Client: Which surface of the target, a DUF952 domain-containing protein from Rhodobacterales, does this antibody Fv cover?

The target sequence is: MRIYKILRAEEWAALEGAGETPGAPIDVADGYVHFSTAAQAAETAAKYFAGVDGLVLAAMDANALGDALKWEVSRGGDKFPHLYGPLRRADVIWHAPLPVKDGAHVFPEGM

The starting Fv is: VH: QVQLQQSGPRLVRPSQTLSLTCAISGDSVTASGVHWSWIRQSPSRGLEWLGRTSYRGVWRNDYAVSVKSRITVNPDTSRNQFTLQLNSVTPEDTALYYCARLPGPDDDPDNEYWGQGTLVTVSS VL: QSALTQPASVSGSPGQSITISCTGTSSGDGELSIVTWYQQHPDKAPKVLLYYDTQRASGVSSRFSGSKSGNTASLTISGLQAEDQADYHCSSLTSDGLLVFGGGTKLTVL

The predicted pose of the binder on its target:
Amino acid sequence: MRIYKILRAEEWAALEGAGETPGAPIDVADGYVHFSTAAQAAETAAKYFAGVDGLVLAAMDANALGDALKWEVSRGGDKFPHLYGPLRRADVIWHAPLPVKDGAHVFPEGM
Amino acid sequence: QVQLQQSGPRLVRPSQTLSLTCAISGDSVTASGVHWSWIRQSPSRGLEWLGRTSYRGVWRNDYAVSVKSRITVNPDTSRNQFTLQLNSVTPEDTALYYCARLPGPDDDPDNEYWGQGTLVTVSS
Amino acid sequence: QSALTQPASVSGSPGQSITISCTGTSSGDGELSIVTWYQQHPDKAPKVLLYYDTQRASGVSSRFSGSKSGNTASLTISGLQAEDQADYHCSSLTSDGLLVFGGGTKLTVL
């Protein structure tokens, strides 16, 4: 199953440079890296990243992350994918820019 | 609607333990991923985050470096509340103490709530 | 002292725009990450204005806006009104996920 992380430009650059990251500071505060499904990603962008340029969408396979990936109840009673471990550059299948057009982020086809 | 109601003594003597309680209505202290925090405010230091407790299958506590050796934040699931204990207080611990519900990234960002504040004086 | 630096006071006249800065340190754990801005009126708890650097909380006027560049975040209040007279605080997370606040800024509307 495909899962996604929305990263700020500087967060993506840090992941590329170091090869791994414990996540954004809020992920560190919670103790796990937060991800979205395809169905969840647009709401996350609208709530937390409205109008933000330079975002990167990174795609991973949930199955490749093994037992460290857990599906846990959060916002609205829905389950969200949480990684209890570092996000590794090698686990990113693809990444793409997430530009703003007409007041919303444009997501790539094939999600 | 979520409300946070604080209680506890307003005067504490130096070297004693400061203990405050934050009672929660409209939500559960076991709400997943919520940061149940204590923050204090003084004219000389401004706002100062002290620590938190949070639950996701297990309890996790995090504390500010400045108070880590003296602080405990404890949940009480049976009374739906959480507490602050600050040991070995000095007059520099005199402050207005707040409890707060700070939302996590999977939570609604509008679900931040603060208690009414408790002014605690540490004096002989 | 405070981990984040804010000016102690700022003033402006009704209708003007003002900006309040929040600066982290240049060293590791003191650099800004995600920034929250709070408004605090006398005898009240702080209220969130902006979260995640730039995102307005529900019900907050579009007169309030945020930006962040390098290690400095800014809160801008346009069309200043008497009701904006309050204390303003910034907060950020350290690299270890601990919360830190700025020293606060008293805004006076003249």

Consultant: It covers the helical stretch from Pro25 to Asp30, a patch around Tyr48 and Phe49, and a more polar region containing Tyr32, His34, Glu72, Ser74 and His82. All structures and binding outcomes here are computed predictions, not measurements. Antibody residues carry HC or LC for heavy or light chain, unprefixed residues are the target's, and numbering is sequential along each chain.

Client: What does HC Arg52Leu/Asp108Glu do? HC Arg52 hydrogen-bonds to the Ala29 backbone, while HC Asp108 grazes Lys47 and Tyr48.

Consultant: It scores below the starting design, which remains the parent sequence. HC Leu52 makes no lasting contact. HC Glu108 gains a salt bridge to Lys47, but HC Arg56 loses its bridge to Glu72. The substitutions' separate effects are unclear.

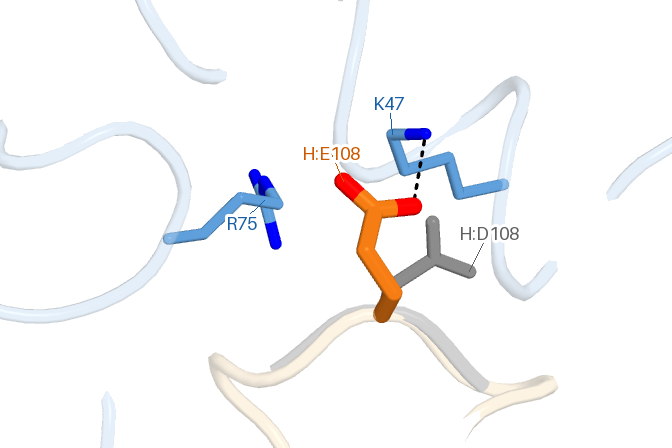
HC Asp108Glu is shown with Lys47 and Arg75, with the old side chain gray, the new one orange and target residues blue. Dashes in these pictures mark polar contacts in a single prediction; the text counts only contacts that most of the models share.

Client: And HC Ala31Gly/LC Asp96Asn? The alanine has no stable contact, and the aspartate only brushes Val28.

Consultant: Predicted affinity is higher, and this becomes the parent sequence. Neither new residue adds a contact, so any benefit is probably indirect. Elsewhere, LC Ser33 now hydrogen-bonds to Arg8, and LC Ile34 rests against Pro25.

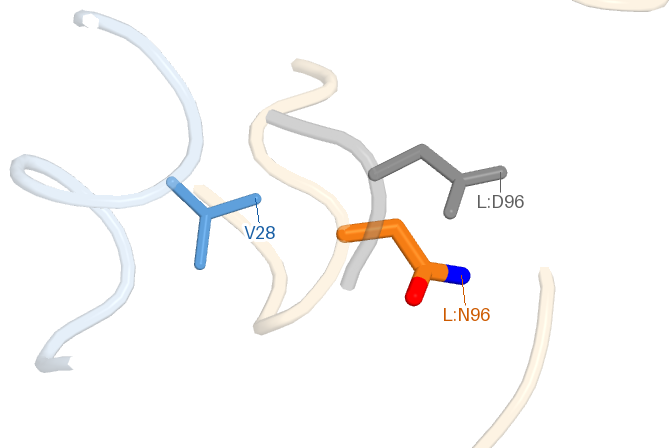
LC Asp96Asn is shown beside Val28.

Client: What about LC Glu31Arg/Ile34Phe? The glutamate has no regular partner, while the isoleucine lies against Arg8 and Pro25.

Consultant: This scores far below the parent sequence. LC Arg31 finds no partner, LC Phe34 keeps only Arg8, and LC Ser33 loses its hydrogen bond. These modest changes do not explain so large a drop.

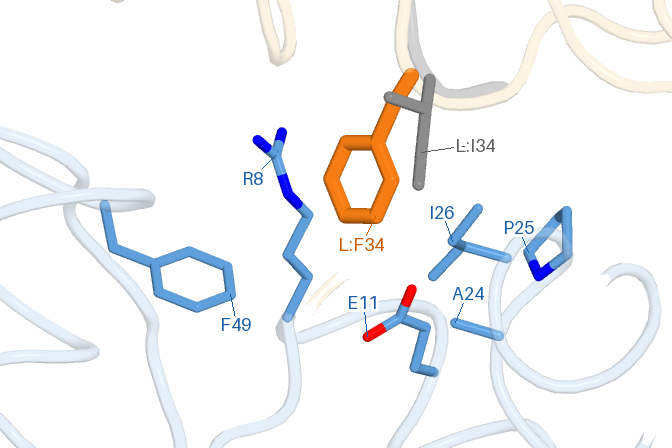
LC Ile34Phe is shown with Arg8, Pro25, Ile26 and Phe49.

Client: How does HC Gly33Phe fare? That CDR-H1 glycine scarcely reaches Asp30.

Consultant: The modelled interface deteriorates. The ring meets Tyr32, Glu72, Ser74 and His82, but LC Ser33 loses its bond to Arg8 and LC Ile34 leaves Pro25. In this background, accommodating the ring may shift the Fv unfavorably.

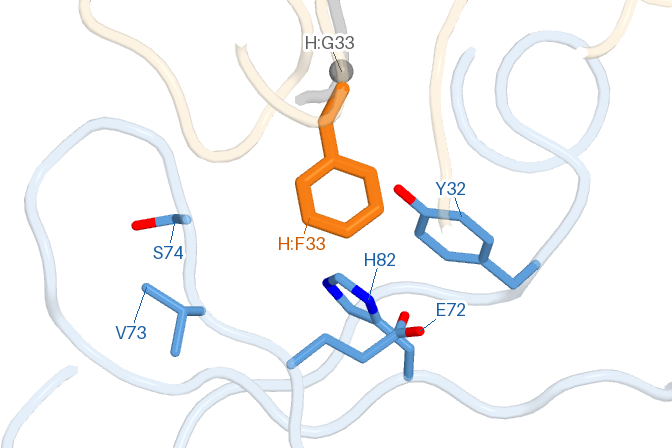
HC Gly33Phe is shown with Tyr32, Glu72, Ser74 and His82.

Client: What of HC Arg60Lys/LC Leu93Ile? The arginine bonds to the Val28 backbone and touches Asp30, and the leucine covers Pro25 and Ile26.

Consultant: The pair is predicted to be deleterious. LC Ile93 keeps the same partners, while HC Lys60 bonds to the Ala29 backbone and touches Asp30 and Gly31. Lysine may span this backbone less well than arginine's broad guanidinium group, though its effect is not isolated.

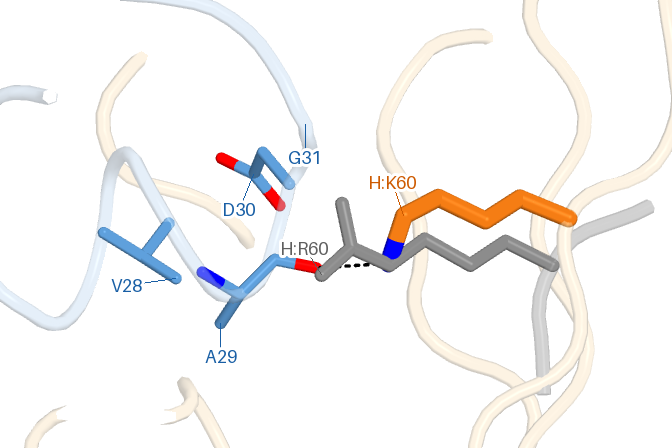
HC Arg60Lys is shown along Val28 to Gly31.

Client: And HC Pro105Met/LC Ile34Phe? The CDR-H3 proline contacts Ile26 and His34, with a backbone bond to Tyr48. The isoleucine touches Arg8 and Pro25.

Consultant: The modelled interface improves, and both substitutions enter the parent sequence. HC Met105 keeps the proline's contacts, adding packing against Tyr48 and a backbone bond to Asp30. LC Phe34 reaches Arg8, Ile26, Tyr48 and Phe49. Together they plausibly fill the hydrophobic patch better. The same phenylalanine reaches only Arg8 when paired with LC Glu31Arg, so its fit seems to depend on its surroundings.

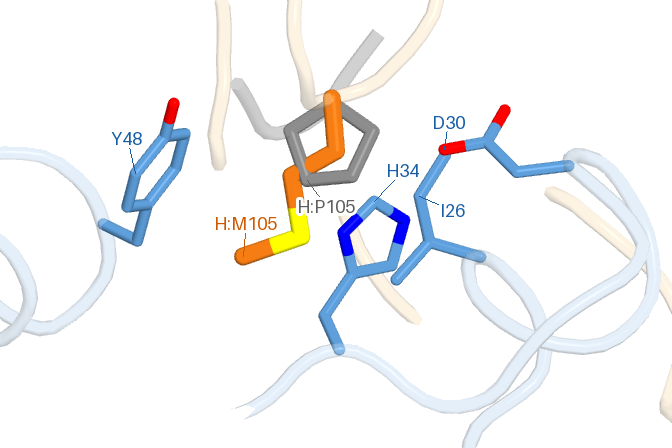
HC Pro105Met is shown with Ile26, Asp30, His34 and Tyr48.

Client: What happens with HC Arg60Leu/LC Gly97Asp? The arginine now bonds to the Val28 and Ala29 backbone, and the glycine skims Pro25, Val28 and Ala29.

Consultant: Predicted affinity is much lower. No reliable binding orientation emerges, so the new contacts are unknown. Leucine cannot make those hydrogen bonds, and aspartate brings charge near nonpolar residues, so either could contribute.

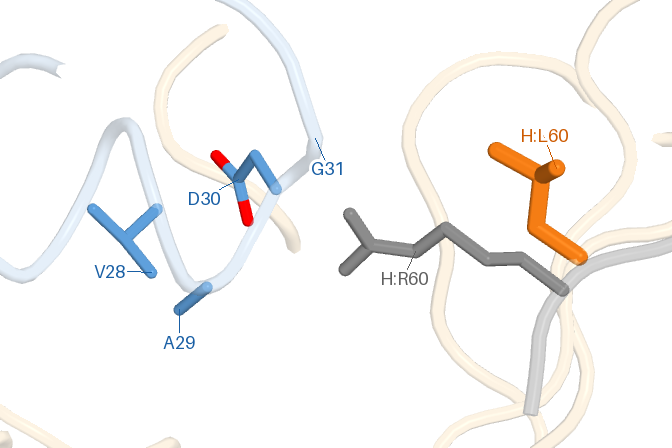
HC Arg60Leu is shown with Val28 to Gly31.

Client: How about HC Gly104Arg/LC Phe34Met? The glycine lightly touches Asp30, and the ring contacts Arg8, Ile26, Tyr48 and Phe49.

Consultant: That design scores below the parent sequence. HC Arg104 bonds to the Val73 backbone, but LC Met34 retains only Ile26, and HC Met105 leaves His34. Thinner coverage of the hydrophobic patch is a likely cost.

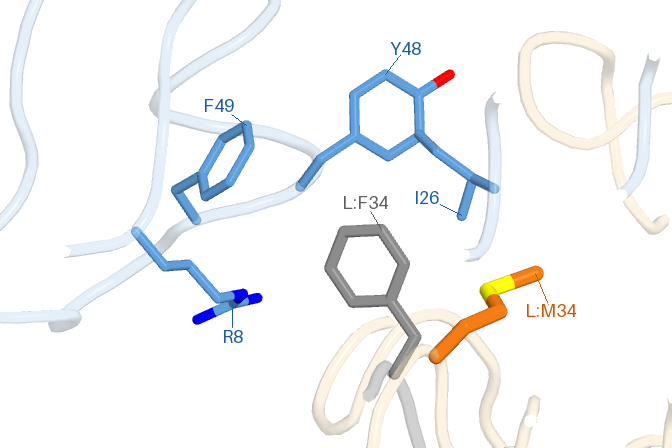
LC Phe34Met is shown with Arg8, Ile26, Tyr48 and Phe49.

Client: And HC Arg56Lys? This CDR-H2 arginine lies against Tyr32 and Glu72, with a hydrogen bond to the former and a salt bridge to the latter.

Consultant: It is predicted to be neutral and is not kept. Lysine preserves both polar interactions, so the guanidinium group appears unnecessary here.

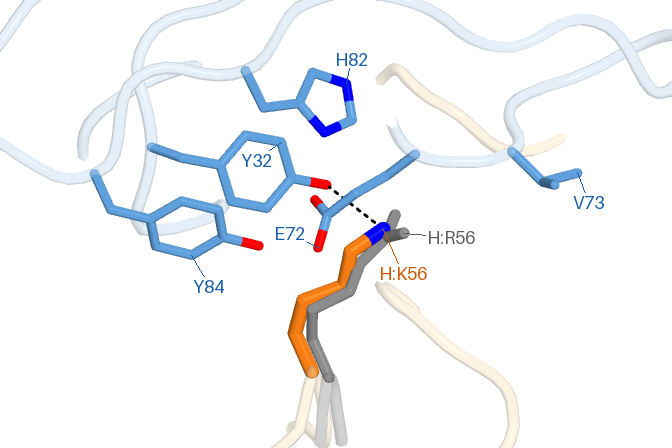
HC Arg56Lys is shown with Tyr32 and Glu72.

Client: What does HC Arg52Tyr/Asp106Met give? The arginine rests on Ala29. The aspartate hydrogen-bonds to Tyr32, Ser74 and His82, and its backbone to Ser74 and Arg75.

Consultant: Predicted affinity is lower. HC Tyr52 bonds to the Ala29 backbone. HC Met106 moves to Ile26, His34, Tyr48 and Phe49, while HC Met105 loses His34 and Tyr48. The new methionine seems to abandon a polar site and compete with its neighbor.

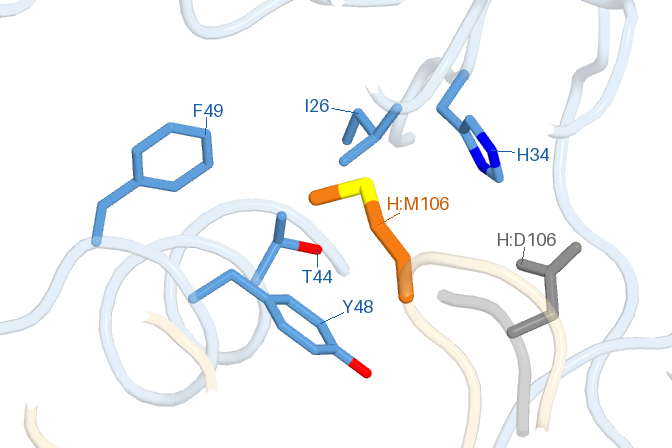
HC Asp106Met is shown with Ile26, His34, Tyr48 and Phe49, with the old binder overlaid on the new pose.

Client: What about HC Gly33Phe in the current parent sequence, where the glycine has no persistent contact?

Consultant: Here it is predicted to be beneficial and is carried forward. The ring settles against Tyr32 and His82, plausibly suiting their aromatic faces. The backgrounds for its two appearances differ only by HC Pro105Met/LC Ile34Phe, which may position the Fv to accept it.

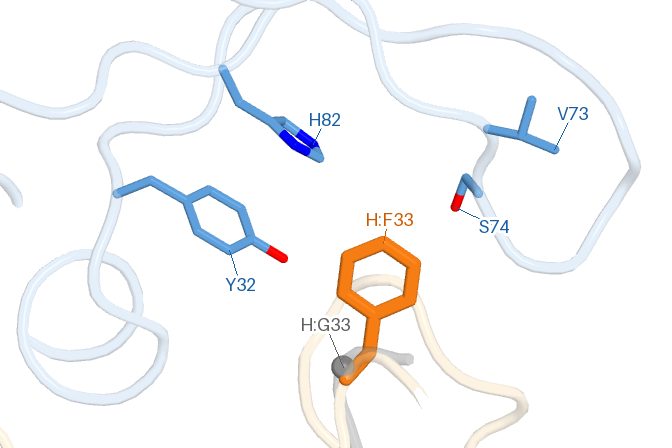
HC Gly33Phe is shown with Tyr32, Val73, Ser74 and His82.

Client: And HC His35Asn/Arg56Met? The histidine hydrogen-bonds to Asp30, and the arginine pairs with Glu72.

Consultant: It scores about level, so the parent sequence stays. HC Asn35 only grazes Ala29 and Asp30, while HC Met56 lies against Gly31 and Tyr84. New packing may offset the lost polar interactions, or those may contribute little.

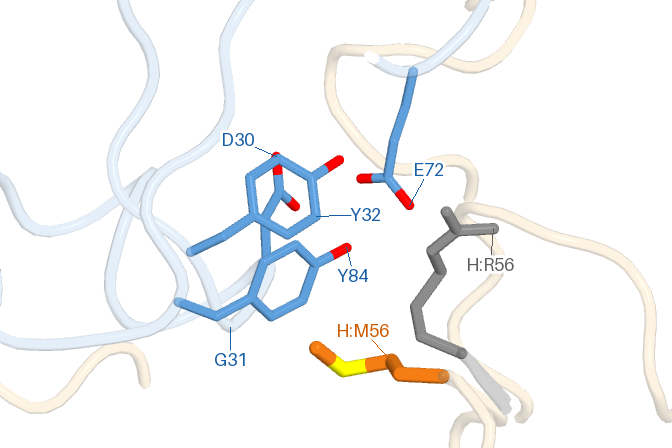
HC Arg56Met is shown with Gly31, Glu72 and Tyr84.

Client: How does HC Arg52Tyr/Asp107Thr compare? The arginine touches Ala29, and the aspartate just reaches Arg75.

Consultant: The modelled interface deteriorates sharply. HC Tyr52 again bonds to the Ala29 backbone, and HC Thr107 has no stable partner. HC Phe33 loses Tyr32 and His82, and HC Asp106 loses its bond to His34, suggesting that the damage comes through neighboring residues.

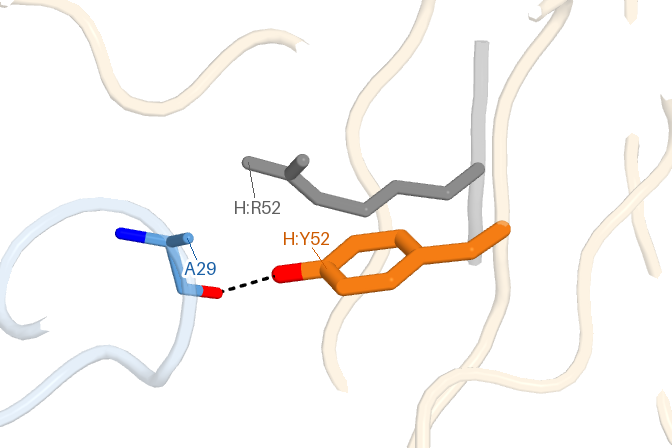
HC Arg52Tyr is shown beside Ala29.

Client: What of LC Ser95Lys/Asn96Leu? Both CDR-L3 residues brush Val28, and the serine also Pro25.

Consultant: Predicted affinity is essentially unchanged, and the pair is not adopted. The contacts remain marginal, which probably explains the tolerance for such different chemistry.

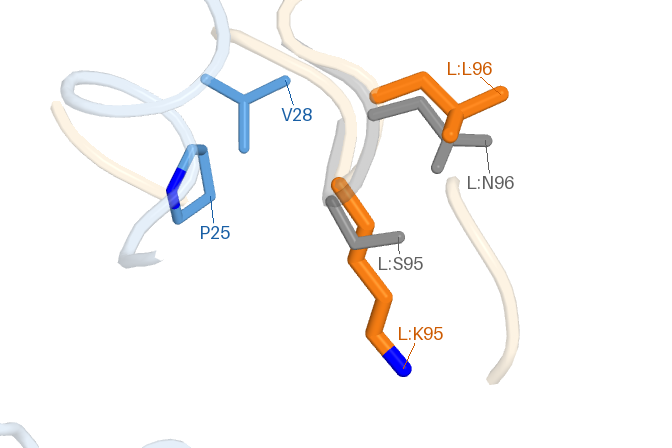
LC Ser95Lys/Asn96Leu is shown with Pro25 and Val28.

Client: And HC Asp106Asn/LC Phe34Pro? The aspartate's side chain bonds to Tyr32, His34, Ser74 and His82, close to the like-charged Asp30. The ring covers Ile26, Tyr48 and Phe49.

Consultant: This scores below the parent sequence. HC Asn106 keeps the bonds to His34 and His82 but loses those to Tyr32 and Ser74, and LC Pro34 makes no lasting contact. Either loss could outweigh any relief of charge repulsion.

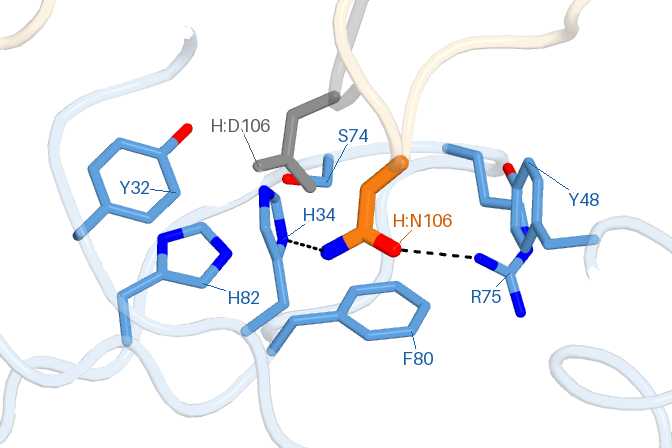
HC Asp106Asn is shown with Tyr32, His34, Ser74 and His82.

Client: What does HC Arg52Gln do, given the arginine's contact with Ala29?

Consultant: It is predicted to be neutral, leaving the parent sequence in place. Glutamine does not hold that contact, which therefore looks dispensable.

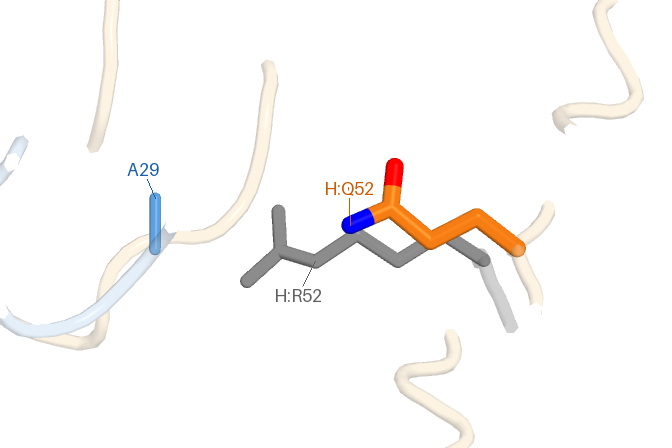
HC Arg52Gln is shown beside Ala29.

Client: How about HC Met105Glu/LC Asn96Ser? The methionine sits against Ile26, His34 and Tyr48, and the asparagine skims Val28.

Consultant: The pair is predicted to be strongly deleterious. LC Ser96 stays peripheral. HC Glu105 hydrogen-bonds to His34 but stops packing against Tyr48 and puts negative charge near Asp27 and Asp30. Repulsion in this partly hydrophobic site is the likeliest cause.

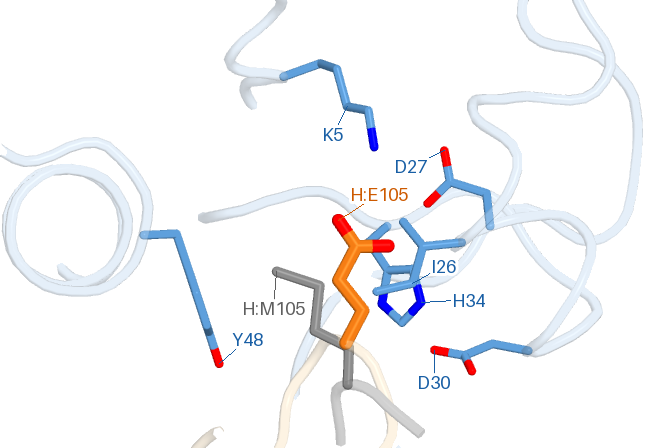
HC Met105Glu is shown with Ile26, Asp27, Asp30, His34 and Tyr48.

Client: Which design is best overall?

Consultant: The one carrying HC Ala31Gly/Gly33Phe/Pro105Met and LC Ile34Phe/Asp96Asn. It scores far above the start, with a confidently predicted interface.

Its sequence is: VH: QVQLQQSGPRLVRPSQTLSLTCAISGDSVTGSFVHWSWIRQSPSRGLEWLGRTSYRGVWRNDYAVSVKSRITVNPDTSRNQFTLQLNSVTPEDTALYYCARLPGMDDDPDNEYWGQGTLVTVSS VL: QSALTQPASVSGSPGQSITISCTGTSSGDGELSFVTWYQQHPDKAPKVLLYYDTQRASGVSSRFSGSKSGNTASLTISGLQAEDQADYHCSSLTSNGLLVFGGGTKLTVL

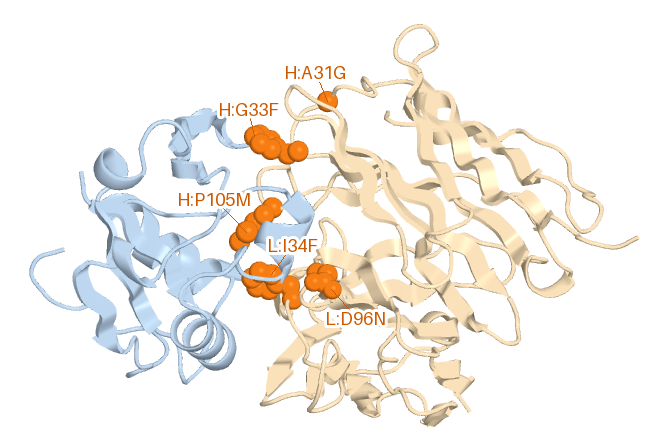
The whole complex is shown with the target pale blue, the binder pale orange and side chains that differ from the start as orange spheres.

Client: So what does this target want from a binder?

Consultant: The predictions favor hydrophobic bulk over Ile26, Tyr48 and Phe49, supplied jointly by HC Met105 and LC Phe34, with LC Leu93 covering Pro25. With that pair present, they also favor an aromatic ring at HC 33 against Tyr32 and His82. The apparent polar anchors are HC Asp106, bonding to Tyr32, His34, Ser74 and His82, and HC Arg60, bonding to the backbone from Val28 to Asp30, although neither is substituted alone.

There is latitude at HC 56, LC 95 and LC 96, and HC 52 accepts glutamine. On the evidence of paired substitutions, the predictions discourage negative charge at HC 105, removing the ring at LC 34, replacing either polar anchor, and leucine or tyrosine at HC 52. They also favor revisiting a rejected substitution once the interface around it changes.